Fitting a minibinder to a Pseudomonas monooxygenase

The target is an antibiotic biosynthesis monooxygenase from Pseudomonas: MTESPSEAGFSQSLEILVSPSSVSALVQALRNRVEQLTSHHPGFVSASLRVSEHQSAVLLELYWLSRMASENALAHPKEGELDLFQLGRDFQAQPMIFRTFIMYAEVRAQC

The starting binder is a 64-residue miniprotein: MSEREEYRAEYEELLENIGLAGKMSEKAYEEALEVFIERKKEGFPLMSIALAVSQVYDEVKAAE

The site on the target spans helical residues such as Leu74, Phe85 and Arg89, a strand running from Met96 to Thr100, and a loop carrying Pro77 and Asp83. The binder meets it with its first and third helices and the loop before the third. Below, mutated residues are always the binder's, and the partners they touch are the target's.

Every structure and effect on binding here is a computational prediction, with nothing measured.

Round 1. What happens with glutamine in place of Gly19, a loop residue with no steady target contact?

Result: predicted affinity increases, and this becomes the running best. Gln19 lies against Ile97 and hydrogen-bonds to Arg99, probably giving the binder a hold where glycine has no side chain to offer.

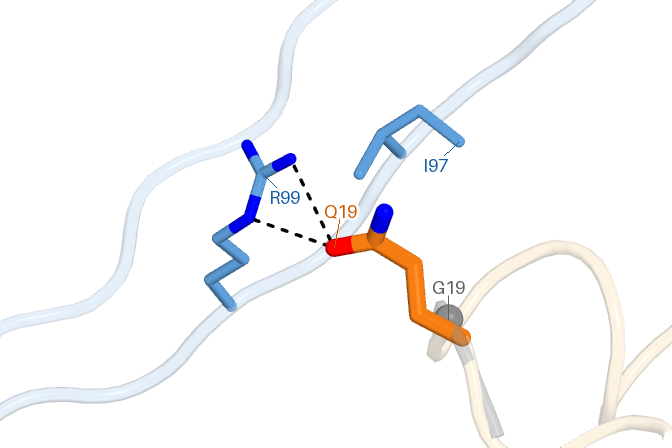
Glutamine in place of Gly19 near Ile97 and Arg99, with the old side chain gray, the new one orange and target residues blue. Here and below, any dashes link polar atoms that lie close in one sampled model; the discussion ignores those that don't recur across predictions.

Round 2. Leu51, in the third helix, rests against Glu71, Leu74 and Phe98. How does phenylalanine fare in its place?

Result: the mutation is predicted to be deleterious. The ring keeps those partners and reaches Phe10 and Thr100, but the binder's Phe44 loses Ala75 and its Ala50 loses Phe98. The extra bulk may disturb the surrounding fit.

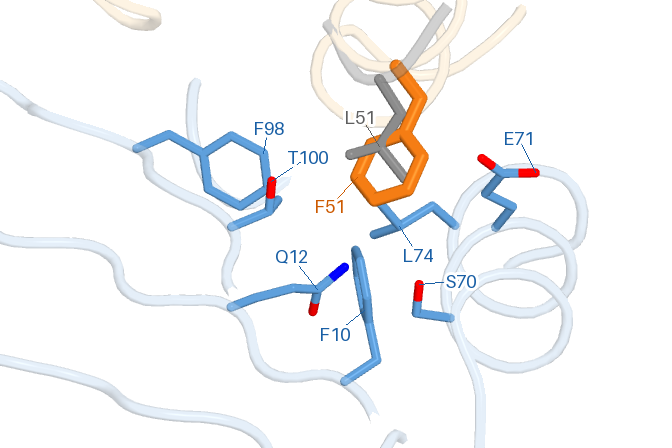
Phenylalanine in place of Leu51, with Phe10, Glu71, Leu74, Phe98 and Thr100.

Round 3. What about glutamate in place of Leu51, facing the same partners?

Result: predicted affinity decreases sharply, and no reliable bound structure emerges. A negative charge is probably costly between greasy side chains and beside Glu71.

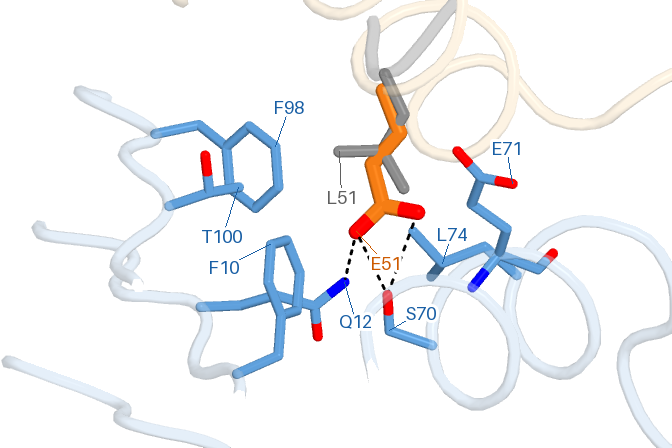
Glutamate in place of Leu51, with Glu71, Leu74 and Phe98.

Round 4. The binder's loop touches Pro77 and Asp83 through Pro45. What does phenylalanine do there?

Result: it is predicted to be beneficial and joins the running best. Phe45 keeps both partners and adds Glu81 and Leu82, while the binder's Leu46 gains Phe85. A broad ring plausibly covers this target loop better, although Gln19's contacts drop out of this model.

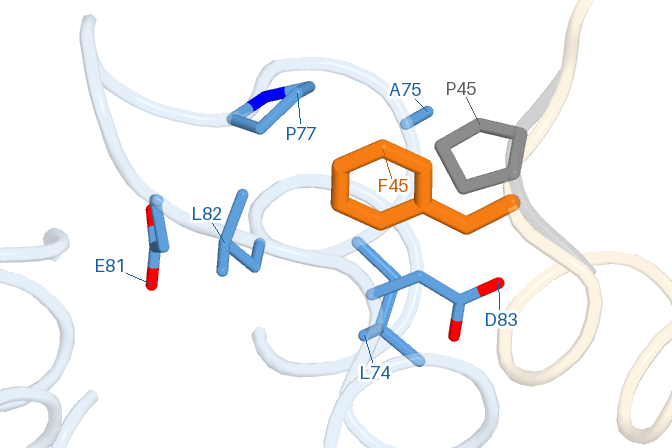
Phenylalanine in place of Pro45, with Pro77, Glu81, Leu82 and Asp83.

Round 5. Phe45 now spans Pro77, Glu81, Leu82 and Asp83. How does lysine compare in its place?

Result: predicted affinity decreases. Lys45 touches only Asp83 and forms no salt bridge, suggesting that covering this acidic loop matters more than complementing its charge.

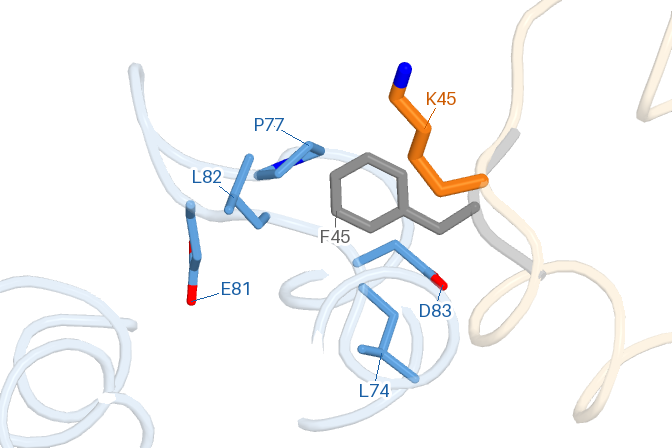
Lysine in place of Phe45, with Pro77, Glu81, Leu82 and Asp83.

Round 6. Gln55, in the third helix, only grazes Arg67. What if alanine takes its place?

Result: the predicted effect is neutral, so the running best stands. Ala55 has no steady partner, and the glutamine apparently contributes little.

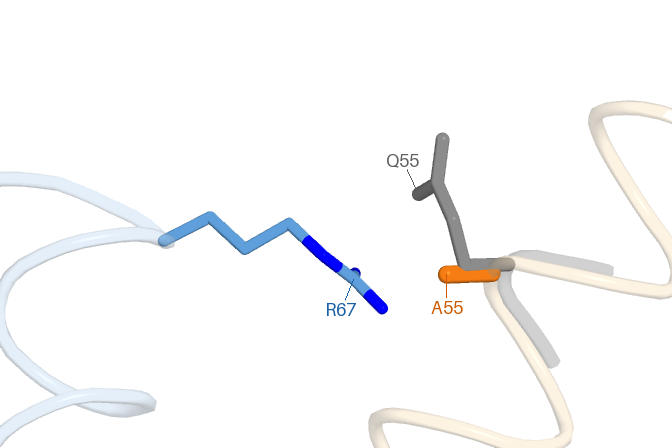
Alanine in place of Gln55, near Arg67.

Round 7. What happens with glutamine in place of Leu51, which contacts Glu71, Leu74 and Phe98 and now makes a backbone hydrogen bond to Arg67?

Result: this is predicted to be strongly deleterious, leaving the binder's placement uncertain. Glutamine is uncharged, so polarity alone seems enough to upset this position.

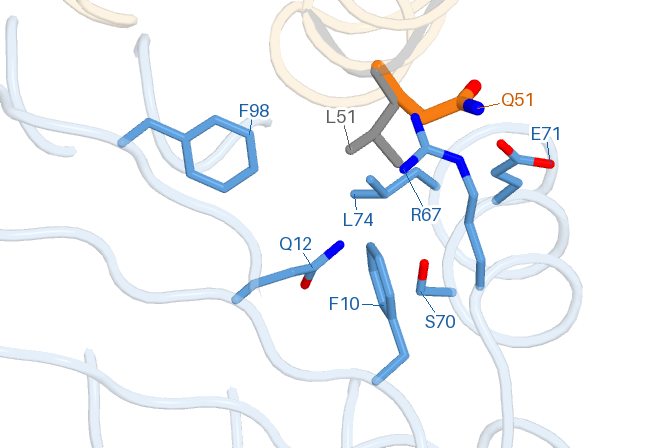
Glutamine in place of Leu51, laid onto the earlier design's pose, with Arg67, Glu71, Leu74 and Phe98.

Round 8. How about aspartate in place of Phe45, against the loop from Pro77 to Asp83?

Result: there is a large decrease in predicted affinity. Like lysine, Asp45 keeps only Asp83, but it also brings like charges together. That repulsion likely compounds the loss of the ring.

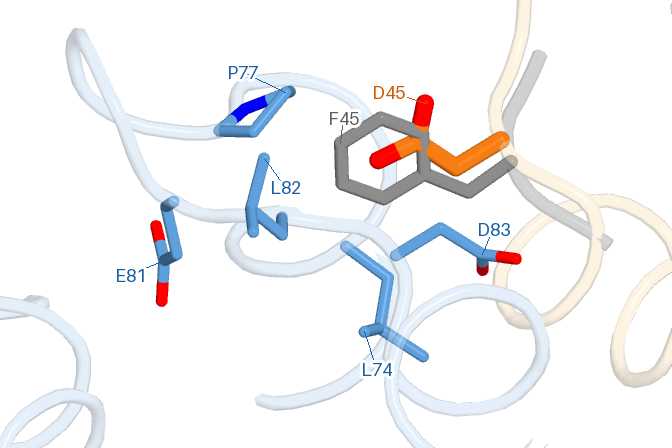
Aspartate in place of Phe45, with Pro77, Glu81, Leu82 and Asp83.

Round 9. Ile18, in the first helix, leans on Phe98. What does valine do in its place?

Result: predicted affinity is essentially unchanged, and Ile18 stays. Valine still reaches Phe98, so a slightly smaller hydrophobic group appears sufficient.

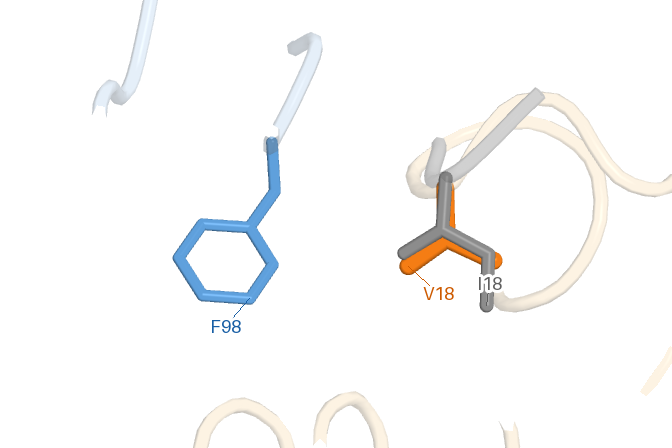
Valine in place of Ile18, beside Phe98.

Round 10. What comes of combining glutamine in place of Ile18, leucine in place of Phe44 and glycine in place of Ser48? The original residues touch Phe98, Ala75 and Leu74, respectively.

Result: predicted affinity decreases steeply, with no dependable model of the complex. A polar group beside Phe98, a lost ring or a helix loosened by glycine could each contribute, and their effects cannot be separated.

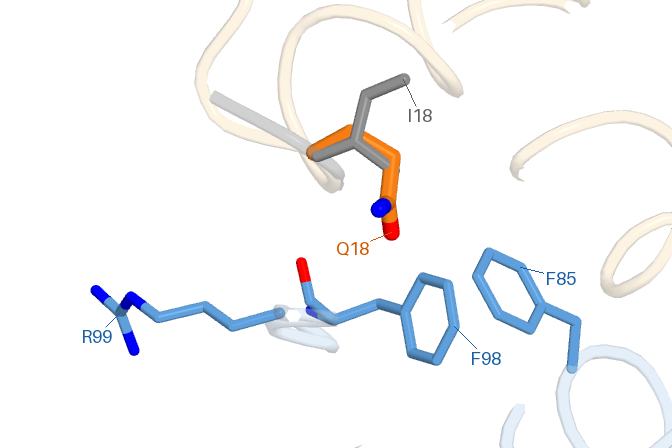
Glutamine in place of Ile18, laid onto the earlier design's pose, with Phe85, Phe98 and Arg99.

Round 11. Leu51 sits among Arg67, Glu71, Leu74 and Phe98. How does its isomer, isoleucine, do in its place?

Result: the swap is predicted to be deleterious. Ile51 retains Glu71 and Phe98 but loses Leu74 and the backbone bond to Arg67. With phenylalanine also falling short, this spot seems to select for shape as well as greasiness.

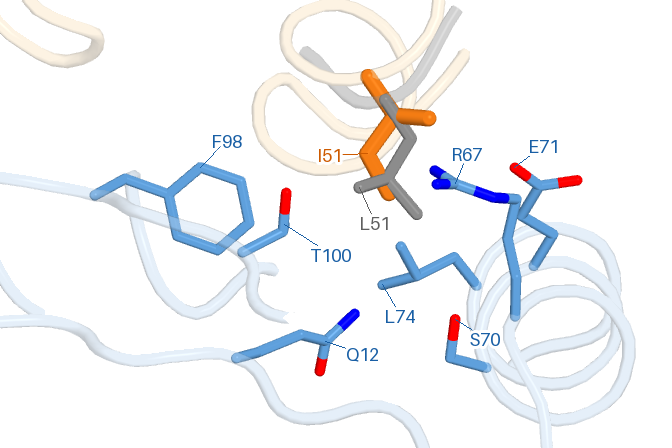
Isoleucine in place of Leu51, with Arg67, Glu71, Leu74 and Phe98.

Round 12. Glu13 forms a salt bridge with Arg89, Ser48 touches Leu74, and Gln55 brushes Arg67. What happens with lysine in place of Glu13, asparagine in place of Ser48 and methionine in place of Gln55?

Result: together they decrease predicted affinity. Lys13 sets a positive charge beside Arg89, while Asn48 and Met55 make only glancing contacts. The charge reversal is a plausible cause, though it is not tested alone.

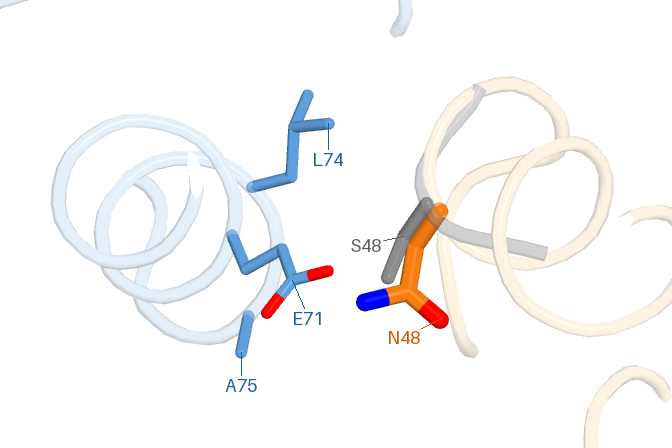
Asparagine in place of Ser48, with Glu71, Leu74 and Ala75.

Round 13. What about alanine in place of Glu13, arginine in place of Asn17 and asparagine in place of Ala63? Glu13 pairs with Arg89, and Ala63 has no steady partner. Asn17 touches Phe85, hydrogen-bonds to the Met96 backbone and bonds backbone to backbone with Phe98.

Result: the set is predicted to be highly deleterious, and no convincing bound arrangement is found. Removing an acid and adding a base near Arg89 may be responsible, but no single mutation can be blamed.

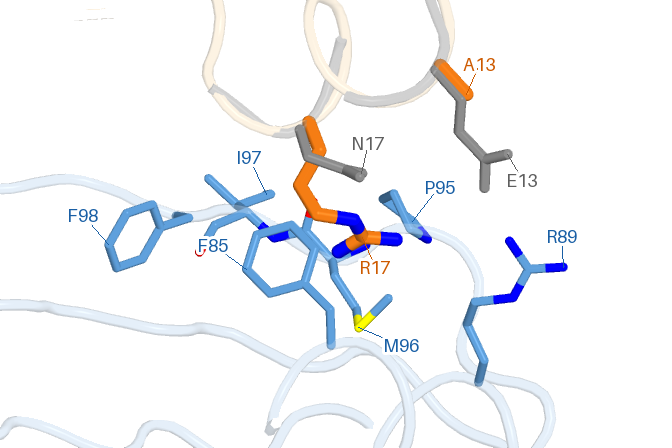
Arginine in place of Asn17 and alanine in place of Glu13, laid onto the earlier design's pose, with Phe85, Arg89, Met96 and Phe98.

Round 14. What does arginine do in place of Ser48, which rests on Leu74?

Result: it is predicted to be neutral and is not carried forward. Arg48 touches Leu74 and Ala75, but the binder's Phe44 loses Ala75 and its Phe45 loses Glu81. The gains and losses may cancel.

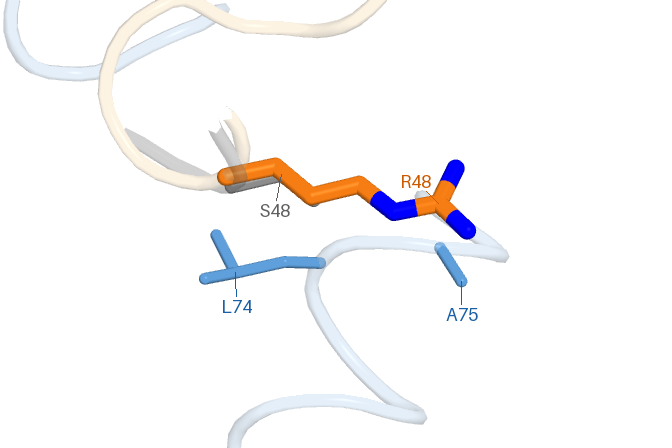
Arginine in place of Ser48, with Leu74 and Ala75.

Round 15. Met47 nestles among Gln12, Leu74, Leu84, Phe85 and Phe98, its backbone hydrogen-bonded to Asp83. What if serine takes its place?

Result: predicted affinity holds about level, and Met47 stays. Ser47 keeps Leu74, Phe85 and the backbone bond, and adds another hydrogen bond to Asp83, which may offset the lost packing.

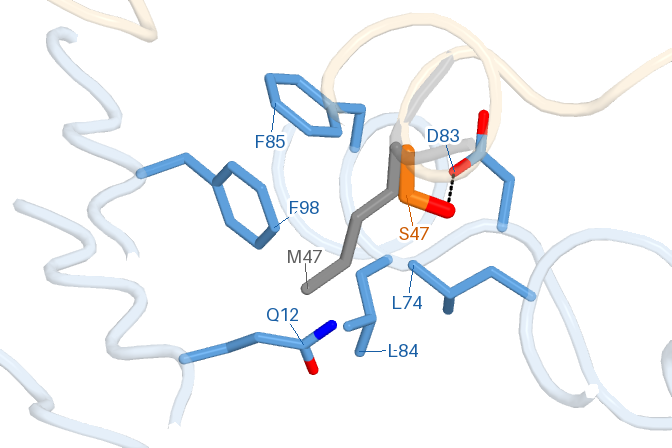
Serine in place of Met47, with Leu74, Asp83, Leu84, Phe85 and Phe98.

Round 16. How does the binder fare with tyrosine in place of Asn17, tryptophan in place of Phe44 and glutamate in place of Met47? Asn17 meets Phe85, Met96 and Phe98, Phe44 touches Ala75, and Met47 sits in the hydrophobic patch beside Asp83.

Result: the combination is predicted to be deleterious. Tyr17 hydrogen-bonds to Arg89, and Trp44 keeps Ala75. Glu47 gains a salt bridge with Arg33 but lies near the like-charged Asp83, and the binder's Leu51 loses Glu71 and Leu74. Those costs may outweigh the new bonds, though no mutation is isolated.

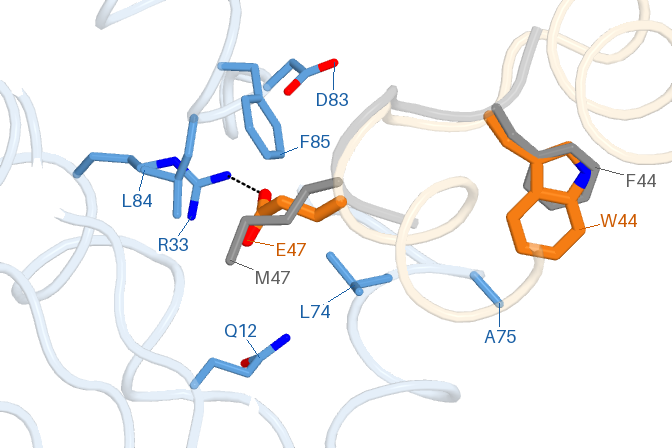
Glutamate in place of Met47 and tryptophan in place of Phe44, with Arg33, Leu74, Ala75, Asp83 and Phe85.

Round 17. What about tyrosine in place of both Asn17 and Ile18, which share Phe98 as a partner, plus tryptophan in place of Phe44 beside Ala75?

Result: predicted affinity decreases greatly, and the binder has no well-defined position. Tyr17 and Trp44 allow a modelled complex in round 16, so crowding from Tyr18 is a suspect, perhaps only alongside them.

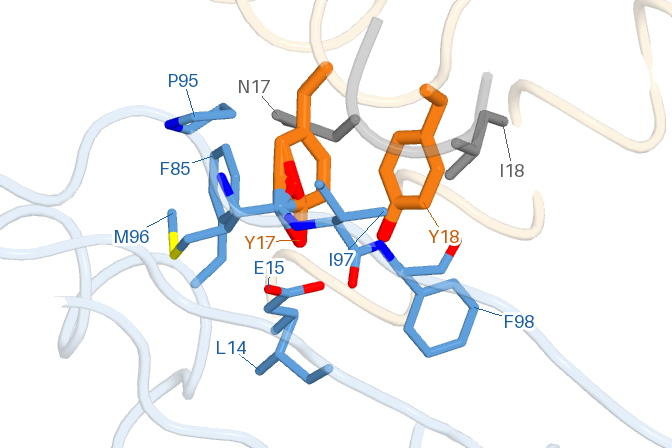
Tyrosine in place of Asn17 and Ile18, laid onto the earlier design's pose, with Phe85, Met96, Ile97 and Phe98.

Round 18. What happens with isoleucine in place of Asn17, methionine in place of Ile18 and alanine in place of Gln55? Asn17 meets Phe85, Met96 and Phe98, Ile18 leans on Phe98, and Gln55 skims Arg67.

Result: predicted affinity increases, and all three enter the running best. Ile17 gives up the hydrogen bond to Met96 but packs against Phe85, Met96 and Ile97, keeping the backbone bond to Phe98. Met18 and Ala55 hardly touch the target, and Gln19 regains its partners. Since Ala55 is neutral alone, hydrophobic packing by Ile17 is an appealing explanation, but Met18 may share the credit.

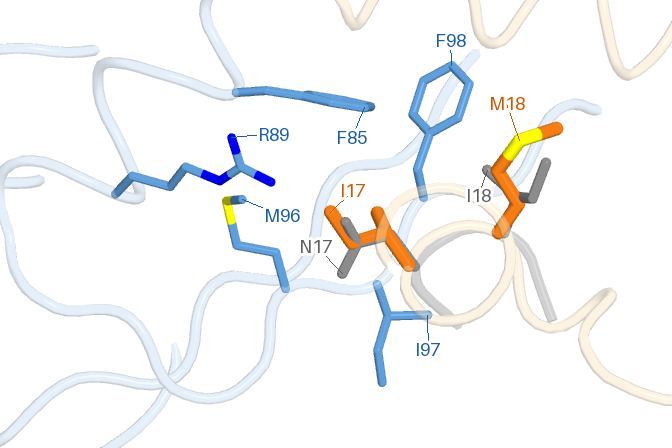
Isoleucine in place of Asn17 and methionine in place of Ile18, with Phe85, Met96, Ile97 and Phe98.

The best design overall carries Ile17, Met18, Gln19, Phe45 and Ala55, with a confidently modelled interface and predicted affinity far above the start: MSEREEYRAEYEELLEIMQLAGKMSEKAYEEALEVFIERKKEGFFLMSIALAVSAVYDEVKAAE

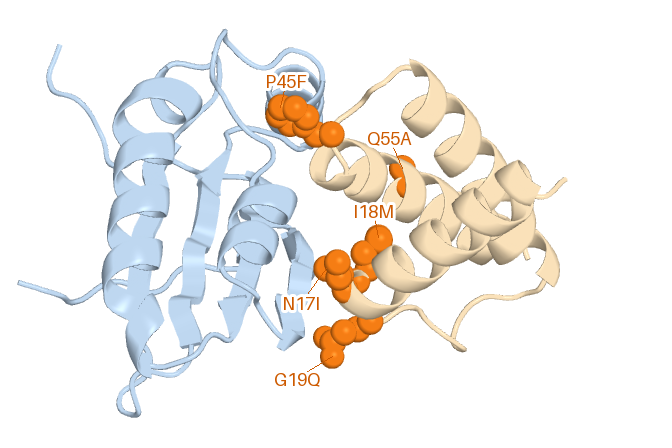
The final complex, with the target pale blue, the binder pale orange and side chains that differ from the start as orange spheres.

The predictions favor a binder that covers the target's hydrophobic patch of Leu74, Phe85 and Phe98. Leucine at binder position 51 beats every alternative tried, and an aromatic ring at 45 suits the loop from Pro77 to Asp83. Along the target's strand they favor glutamine at 19 and, less certainly, isoleucine at 17, with a modest hydrophobic residue at 18. Glu13 opposite Arg89 looks worth keeping, though it is only changed in combinations. There is latitude for serine at 47, arginine at 48 and alanine at 55. The predictions argue most clearly against polar or differently shaped residues at 51, and against charge at 45, especially an acid beside the target's Asp83.